The target is the GreA/GreB N-terminal domain-containing protein, a transcription elongation factor from the Microgenomates group: MNKNVKQEKLKLWKKQQAELEEQLSLAMVKKGEAAQEGDLRENAKYQDAAEQADLLSARLNNIQKMIKELEQNG

The starting binder is an antibody Fv with a heavy and a light chain: VH: QVQLVQSGAEVKKPGASVKVSCKASGYTFTDDYINWVRQAPGQGLEWMGNINPKNGKTNYNEKFKNRVTMTRDTSTSTVYMELSSLRSEDTAVYYCARLGVGGFDYWGQGTLVTVSS VL: DIVMTQSPDSLAVSLGERATINCKSSQSLLNDVIQKNFLTWYQQKPGQPPKLLIYWDSIRESGVPDRFSGSGSGTDFTLTISSLQAEDVAVYYCQNQYRYPLTFGGGTKVEIK

Here is the predicted structure of the unmutated complex.
Amino acid sequence: MNKNVKQEKLKLWKKQQAELEEQLSLAMVKKGEAAQEGDLRENAKYQDAAEQADLLSARLNNIQKMIKELEQNG
Amino acid sequence: QVQLVQSGAEVKKPGASVKVSCKASGYTFTDDYINWVRQAPGQGLEWMGNINPKNGKTNYNEKFKNRVTMTRDTSTSTVYMELSSLRSEDTAVYYCARLGVGGFDYWGQGTLVTVSS
Amino acid sequence: DIVMTQSPDSLAVSLGERATINCKSSQSLLNDVIQKNFLTWYQQKPGQPPKLLIYWDSIRESGVPDRFSGSGSGTDFTLTISSLQAEDVAVYYCQNQYRYPLTFGGGTKVEIK
């Protein structure tokens, strides 16, 4: 893998990381807001936000690791 | 190299249970969710659920929630999927797969489970 | 559950010609904050596990040839193989990566005409 291909991958992955961080932040806010409500409709909002936070966190963890490994490995 | 190696083929009778293993190597086992996907002969792919190896949290497809159990053993870097009360329609190849940034980026070789009387 | 519907079930395409595979979701897969569709495409050859081709509807996985491209709008997605090669004979699956359960389409078998 040449230097230019490595730098293009890092640029893409760092952009994806920033996008996922923005989305996770919003999902966490929605989760916190829904947790303050007690009716059945608010429980559905909580479950939706919690699922999204779960999926986004898993993906964010993966891309953070991929970036770290690429930066450390020659 | 990231690698997922599954246990060997199984033949079971209706009403029995099966437990399939998936051993991970080449990455930090606790970092990435492991998903289970099955494929009946000549059919498409069906997502069964996943597990977070860090804390053991699971998400099951509602279709299987009363029959499937997913567990992990961090000391051996292995996840397990157990399916109980087997029926003939559970005959399938069962895959484990790692969740990447946007999809399942590494897959096990598959485990054929045959349910026949 | 989000239902994923692929069409056609199968298609035959001459070598070097374009293959087009469609996938429709019963709910939007668009993350409207980052404007990305969480839709994934896989290729599966006989006797092998699926291989990840494209994620976030249009981003090619590393090592996937550029003749594979994806596009879509919230519920309607297309995988295009711009010049079919012999090694592209396979079944192609779309997958919802937006919400649990992470459902798959029924598959599209691509053959050489």
């Amino acid at each position: 893998m040449n230097k230019n291909v490595k730098q293009e991958k890092l640029k893409l992955w760092k952009k994806q990381q920033a996008e996922l961080e923005e989305q996770l932040s919003l999902a966490m806010v929605k989760k916190g807001e829904a947790a303050q409500e007690g009716d059945l409709r608010e429980n559905a909002k909580y479950q939706d936000a919690a699922e999204q936070a779960d999926l986004l966190s898993a993906r964010l963890n993966n891309i953070q690791k991929m970036i770290k490994e690429l930066e450390q490995n020659g | 190299q990231v690698q997922l190696v599954q246990s060997g083929a199984e033949v079971k009778k209706p009403g029995a249970s099966v437990k399939v293993s998936c051993k991970a190597s080449g990455y930090t086992f606790t970092d990435d969710y492991i998903n289970w996907v099955r494929q009946a002969p000549g059919q498409g792919l069906e997502w069964m659920g996943n597990i977070n190896p860090k804390n053991g949290k699971t998400n099951y497809n509602e279709k299987f929630k009363n029959r499937v159990t997913m567990t992990r053993d961090t000391s051996t870097s292995t996840v397990y999927m157990e399916l109980s009360s087997l029926r003939s329609e559970d005959t399938a190849v069962y895959y484990c797969a790692r969740l990447g940034v946007g999809g399942f980026d590494y897959w096990g070789q598959g485990t054929l489970v045959t349910v026949s009387s | 559950d989000i239902v994923m519907t692929q069409s056609p079930d199968s298609l035959a395409v001459s070598l070097g010609e374009r293959a087009t595979i469609n996938c429709k979701s019963s709910q939007s897969l668009l993350n409207d904050v980052i404007q990305k569709n969480f839709l994934t495409w896989y290729q599966q050859k006989p006797g092998q596990p699926p291989k990840l081709l494209i994620y976030w509807d249009s981003i090619r996985e590393s090592g996937v040839p550029d003749r594979f491209s994806g596009s879509g709008s919230g519920t309607d997605f297309t995988l295009t193989i711009s010049s079919l090669q012999a090694e592209d004979v396979a079944v192609y699956y779309c997958q919802n990566q937006y919400r649990y359960p992470l459902t798959f389409g029924g598959g599209t078998k691509v053959e050489i005409k």

The site lies on the target's helices. The heavy chain meets target D54, A58 and N61 to K65, while the light chain covers parts of the stretches K9 to L26 and D48 to R59. Residues are numbered sequentially along each chain, without an antibody numbering scheme. All structures here are predicted, and every binding outcome is computed from them rather than measured.

## Trial 1: light Y100R

Can the light Y100R variant out-bind the starting design, our current lead? No, it is predicted to tie.

In CDR-L3, the tyrosine rests against target E51 and L55 and hydrogen-bonds to D54. Arginine gives up L55 but forms salt bridges with both acidic residues and a backbone hydrogen bond to E51. The trade seems even, and tyrosine stays.

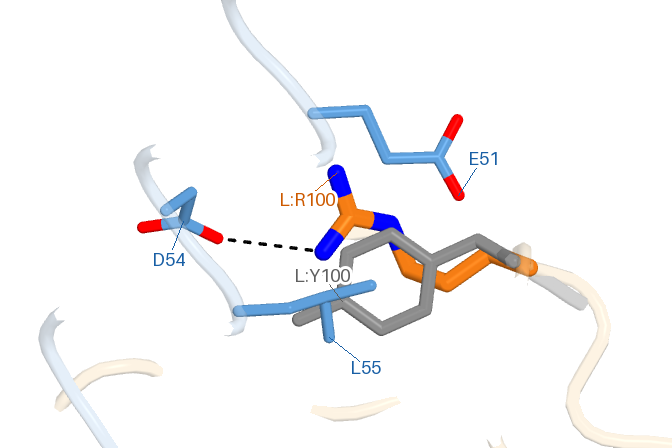
Light Y100R beside target E51, D54 and L55, with the old side chain gray, the new one orange and target residues blue. Each close-up shows one of several predicted models, with close polar atoms joined by dashes; the text follows the consensus of the predictions, so the two can differ.

## Trial 2: light W56F

What's the likely effect of light W56F? Likely no real change in predicted binding.

This CDR-L2 tryptophan lies against target Q16 and L20, which the smaller phenylalanine only grazes. Light Y55 also loses its packing with Q16, while light R99 gains a salt bridge to target E51, perhaps compensating. The lead keeps tryptophan.

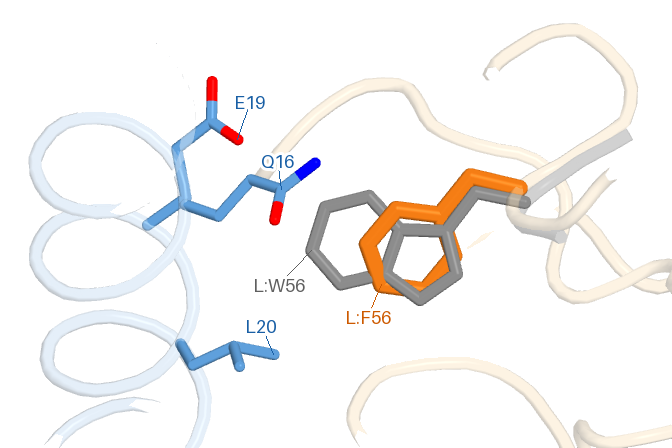
Light W56F with target Q16, E19 and L20.

## Trial 3: heavy L99M

Should the heavy L99M variant be considered a downgrade from the current lead? No, it is a predicted upgrade.

In CDR-H3, leucine brushes target A58 and N62. Methionine also reaches lightly to L55, and light L102 now settles against that same target leucine. A longer, flexible side chain may suit this nonpolar patch, though such faint contacts explain little. Heavy L99M is carried forward.

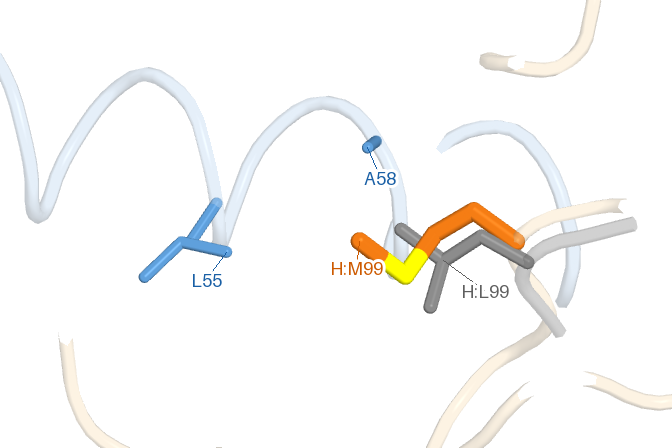
Heavy L99M with target L55 and A58.

## Trial 4: heavy Y27V

If the binder carried heavy Y27V, would its binding get stronger? No, it is expected to stay about the same.

The CDR-H1 tyrosine only skims target K65, and valine makes no lasting contact. Light L102 also leaves target L55, suggesting that neither contact matters much. The lead is unchanged.

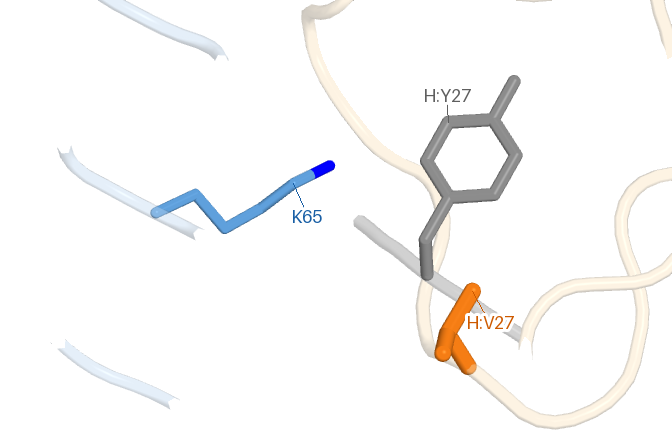
Heavy Y27V with target K65.

## Trial 5: heavy D105E

Does the heavy D105E variant retain, exceed or fall short of the current lead's binding? It retains it, by prediction.

The substitution keeps this CDR-H3 residue's charge and swaps a faint contact with target N62 for one with M66. Light L102 again parts from target L55. The position seems peripheral, and aspartate remains.

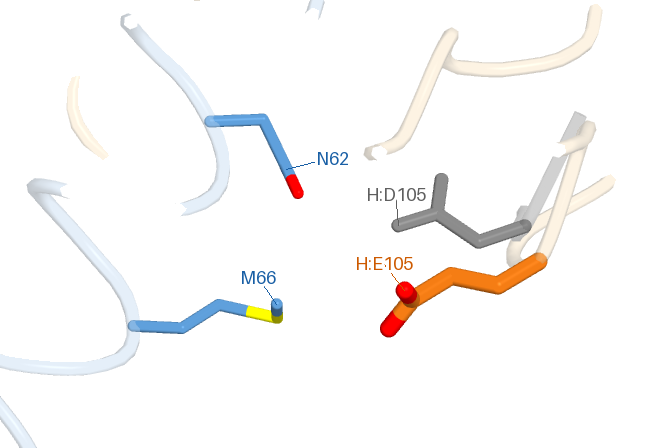
Heavy D105E with target N62 and M66.

## Trial 6: light Y100F

Does light Y100F make the binder less effective? Yes, it is predicted to be far less effective.

Phenylalanine keeps the ring that lies against target E51 and L55 but lacks the hydroxyl that bonds to D54. The variant cannot be placed reliably on the target, so its contacts are unknown. Since arginine is tolerated, a hydrogen-bond donor reaching D54 may be what counts. Tyrosine stays.

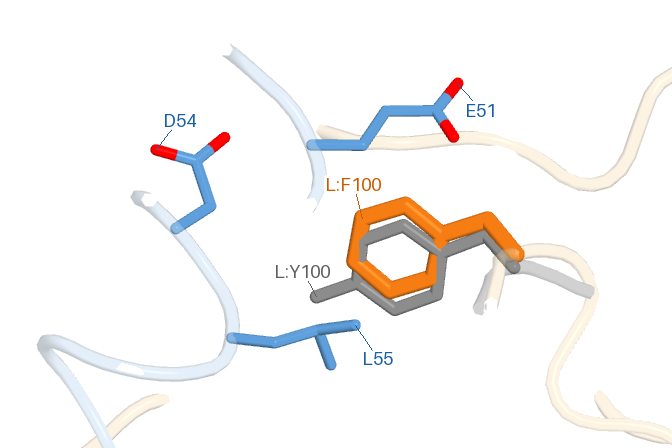
Light Y100F with target E51, D54 and L55.

## Trial 7: heavy Y33G

Can the heavy Y33G variant out-bind the current lead? No, its predicted binding falls far short.

This CDR-H1 tyrosine hydrogen-bonds to target D54 and presses against D54 and A58. With glycine, no trustworthy bound arrangement emerges. The substitution removes ring and hydroxyl together and may loosen the loop, so the causes cannot be separated. It is dropped.

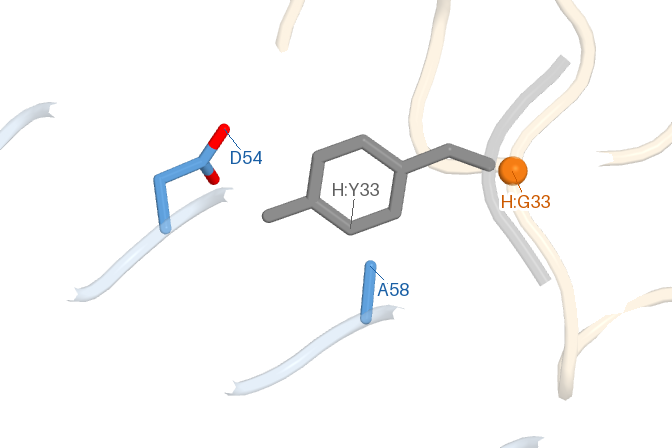
Heavy Y33G with target D54 and A58.

## Trial 8: heavy V101H

What's the likely effect of heavy V101H? Likely a gain in modelled binding.

In CDR-H3, valine sits against target I63 while its backbone hydrogen-bonds to N62. Histidine keeps both, adds packing against R59, and bonds to N62 through its side chain too. A flat, polar ring plausibly suits this mixture of polar and nonpolar neighbors. Heavy V101H joins heavy L99M in the lead.

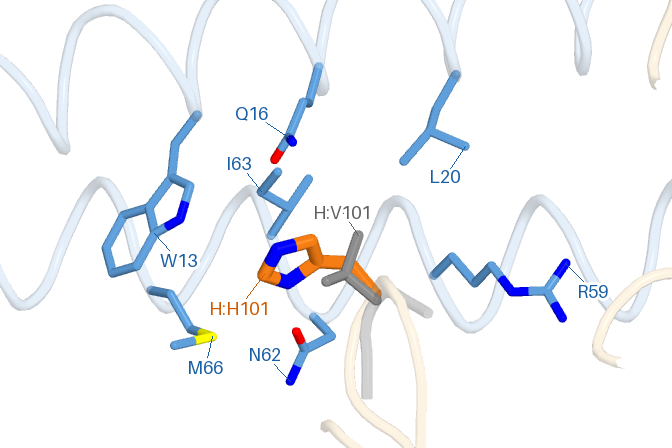
Heavy V101H with target W13, Q16, L20, R59, N62, I63 and M66.

## Trial 9: light V33I

Is the light V33I variant a downgrade from the current lead? No, the prediction is essentially a lateral move.

The CDR-L1 valine touches target E22, Q23 and L26. Isoleucine holds E22 and L26 but loses Q23. Its extra carbon appears to offer nothing useful, so valine is kept.

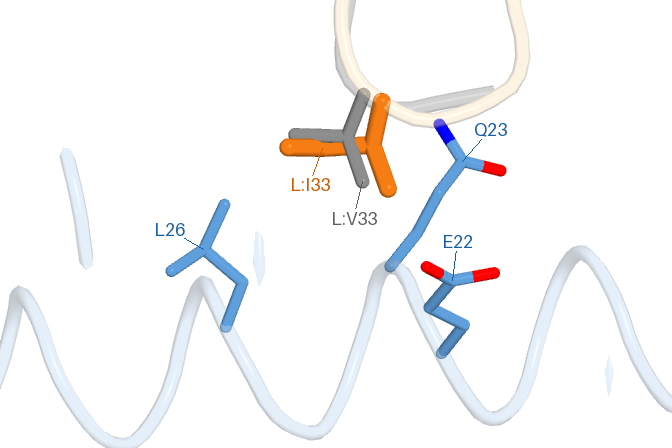
Light V33I with target E22, Q23 and L26.

## Trial 10: light Y100W

Would light Y100W strengthen binding? No, predicted binding weakens sharply.

Tryptophan preserves the packing with target E51 and L55 and the backbone bond to E51, but loses the hydrogen bond to D54. Heavy Y33 and heavy N59 lose their hold on D54 as well. The bulkier ring probably cannot aim its donor at that aspartate and may disturb its other partners. The lead keeps tyrosine.

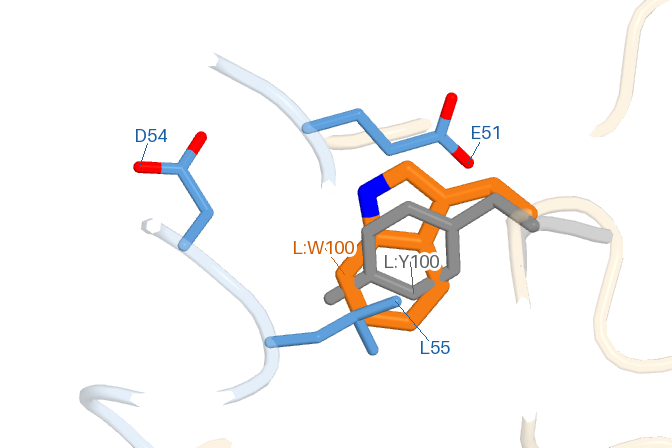
Light Y100W with target E51, D54 and L55.

## Trial 11: light F38G

Does the light F38G variant match, exceed or fall short of the current lead? Its predicted binding falls short.

In this lead, the CDR-L1 phenylalanine makes only glancing contact with target L56 and R59, and glycine has no stable contact. That small change hardly explains the loss; the ring may also support its own loop. Phenylalanine stays.

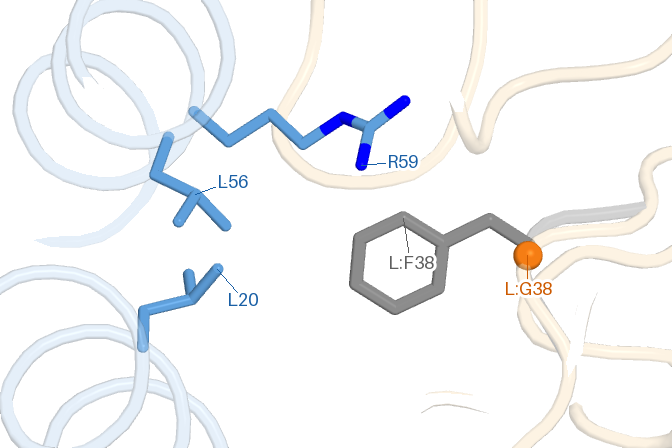
Light F38G with target L20, L56 and R59.

## Trial 12: heavy D32N

Does heavy D32N leave the binder less effective? Yes, much less effective in the prediction.

Both residues hydrogen-bond from CDR-H1 to target N62, and heavy H101 even gains contact with target M66, so the contacts do not explain the drop. The missing negative charge may: the aspartate pairs with target K65 in the starting design, although not in this lead. Aspartate is retained.

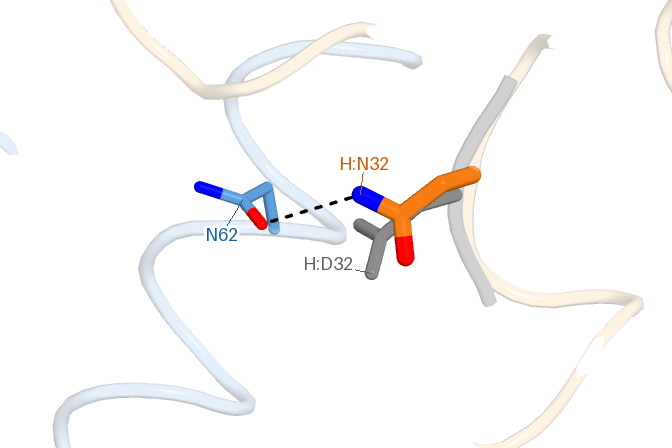
Heavy D32N with target N62.

## Trial 13: heavy H101L

Can the heavy H101L variant out-bind the current lead? No, it is computed to fall far short.

Histidine lies against target R59 and I63 and hydrogen-bonds to N62, whereas the leucine variant finds no dependable placement. Leucine's side chain cannot hydrogen-bond, but neither can the earlier valine's, which gives a workable complex. Shape therefore probably matters too. Histidine stays.

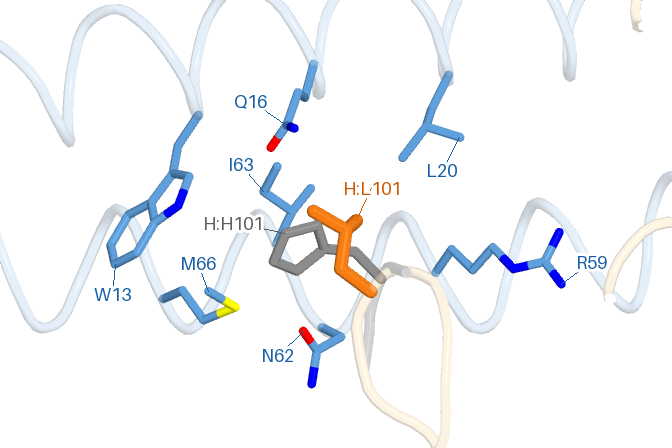
Heavy H101L with target W13, Q16, L20, R59, N62, I63 and M66.

## Trial 14: light Y100F

What's the likely effect of light Y100F now that the lead carries heavy H101? Likely a loss in predicted binding.

This time the contacts can be read. Phenylalanine still lies against target E51 and L55 but loses the hydrogen bonds to E51 and D54, and heavy Y33 lets go of D54. New packing of heavy K57 with target D54, and heavy H101 with target M66, apparently cannot compensate. This again points to the hydroxyl, and tyrosine remains.

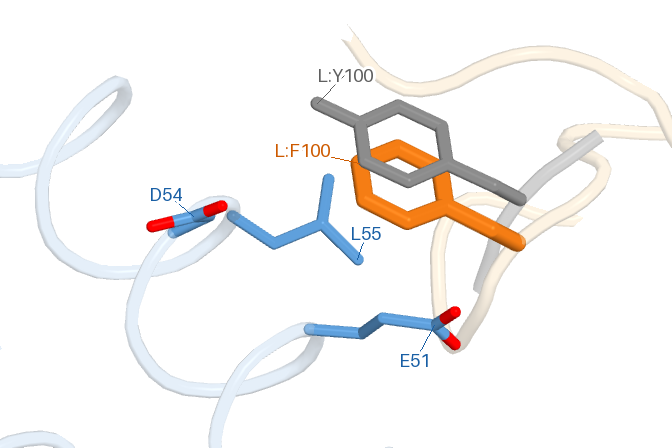
Light Y100F with target E51, D54 and L55.

## Trial 15: light N31Q

Should the light N31Q variant count as a downgrade from the current lead? No, it is a large predicted upgrade.

The CDR-L1 asparagine touches and hydrogen-bonds to target Q23. Glutamine, one carbon longer, does the same and also bonds to Q52. Light D32 and the backbones of light V33 and I34 gain hydrogen bonds to Q23, while heavy N59 loses its bond to target D54. The longer amide seems to bridge the target's glutamines and seat the whole loop. Light N31Q is carried forward.

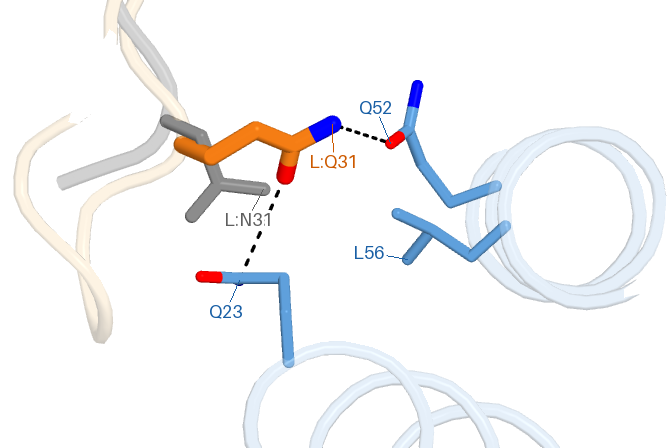
Light N31Q with target Q23, Q52 and L56.

## Trial 16: light F38L

If the binder carried light F38L, would it bind more strongly? No, it is expected to bind far more weakly.

Phenylalanine now nestles against target L20, L56 and R59, whereas leucine merely brushes Q23 and R59. Light Q31 loses its bond to target Q52, and light D32 and V33 lose theirs to Q23. Gains elsewhere, at target E19, D54 and L55, do not make up for this. As with glycine, removing the ring may leave CDR-L1 unsupported. Phenylalanine stays.

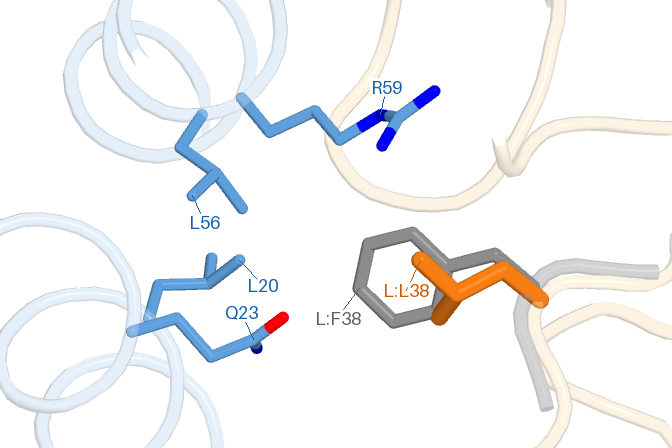
Light F38L with target L20, Q23, L56 and R59.

## Trial 17: light Y98W

Does the light Y98W variant retain, exceed or fall short of the current lead's binding? It is predicted to fall short.

This CDR-L3 tyrosine rests against target Q52 and hydrogen-bonds to it through the backbone. Tryptophan only grazes Q52 and L55. Light Q31 loses its Q52 bond and its packing with target Q23, and light D32 loses its Q23 bond. The larger ring may crowd this network, and the substitution is dropped.

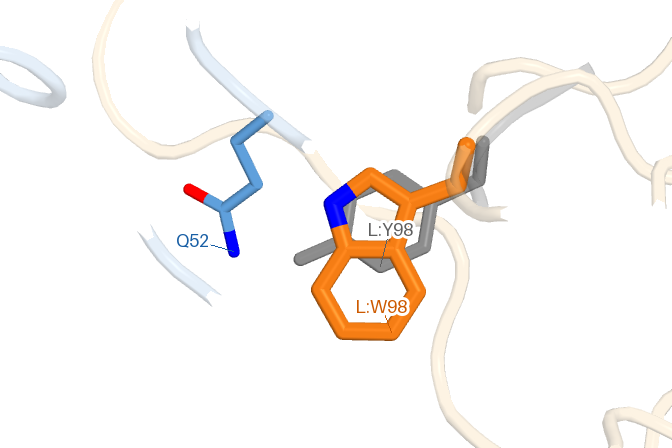
Light Y98W with target Q52.

## What this target wants from a binder

The best design carries heavy L99M, heavy V101H and light N31Q, and is predicted to bind far better than the start: VH: QVQLVQSGAEVKKPGASVKVSCKASGYTFTDDYINWVRQAPGQGLEWMGNINPKNGKTNYNEKFKNRVTMTRDTSTSTVYMELSSLRSEDTAVYYCARMGHGGFDYWGQGTLVTVSS VL: DIVMTQSPDSLAVSLGERATINCKSSQSLLQDVIQKNFLTWYQQKPGQPPKLLIYWDSIRESGVPDRFSGSGSGTDFTLTISSLQAEDVAVYYCQNQYRYPLTFGGGTKVEIK

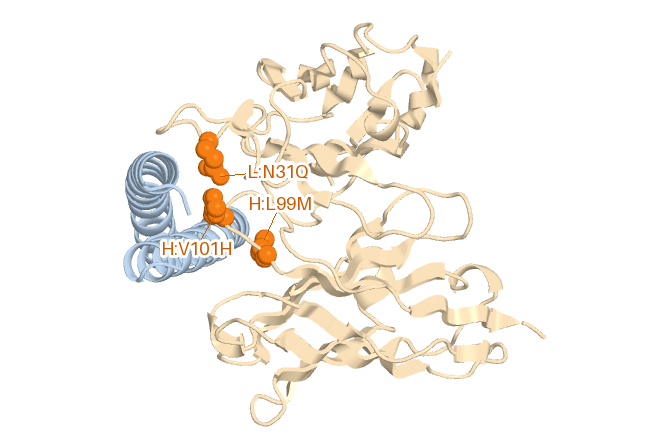
The final complex, with the target pale blue, the binder pale orange and side chains that differ from the start as orange spheres.

Around target D54, the predictions favor well-placed hydrogen-bond donors: tyrosine at heavy 33, and tyrosine or arginine at light 100. Around target Q23 and Q52, they favor glutamine at light 31, flanked by phenylalanine at light 38 and tyrosine at light 98.

Near target N62, they favor histidine at heavy 101, which also bonds to target Q16 in the final model, and aspartate at heavy 32, which there pairs with target K65. Methionine is preferred to leucine at heavy 99. Heavy 27 and 105 and light 33 and 56 tolerate the substitutions tried, without predicted gain.

The predictions argue against phenylalanine or tryptophan at light 100, tryptophan at light 98, removing the ring at heavy 33 or light 38, asparagine at heavy 32, and leucine at heavy 101. Overall, they favor polar groups with the right reach, supported by closely fitting rings, over added bulk or hydrophobicity alone.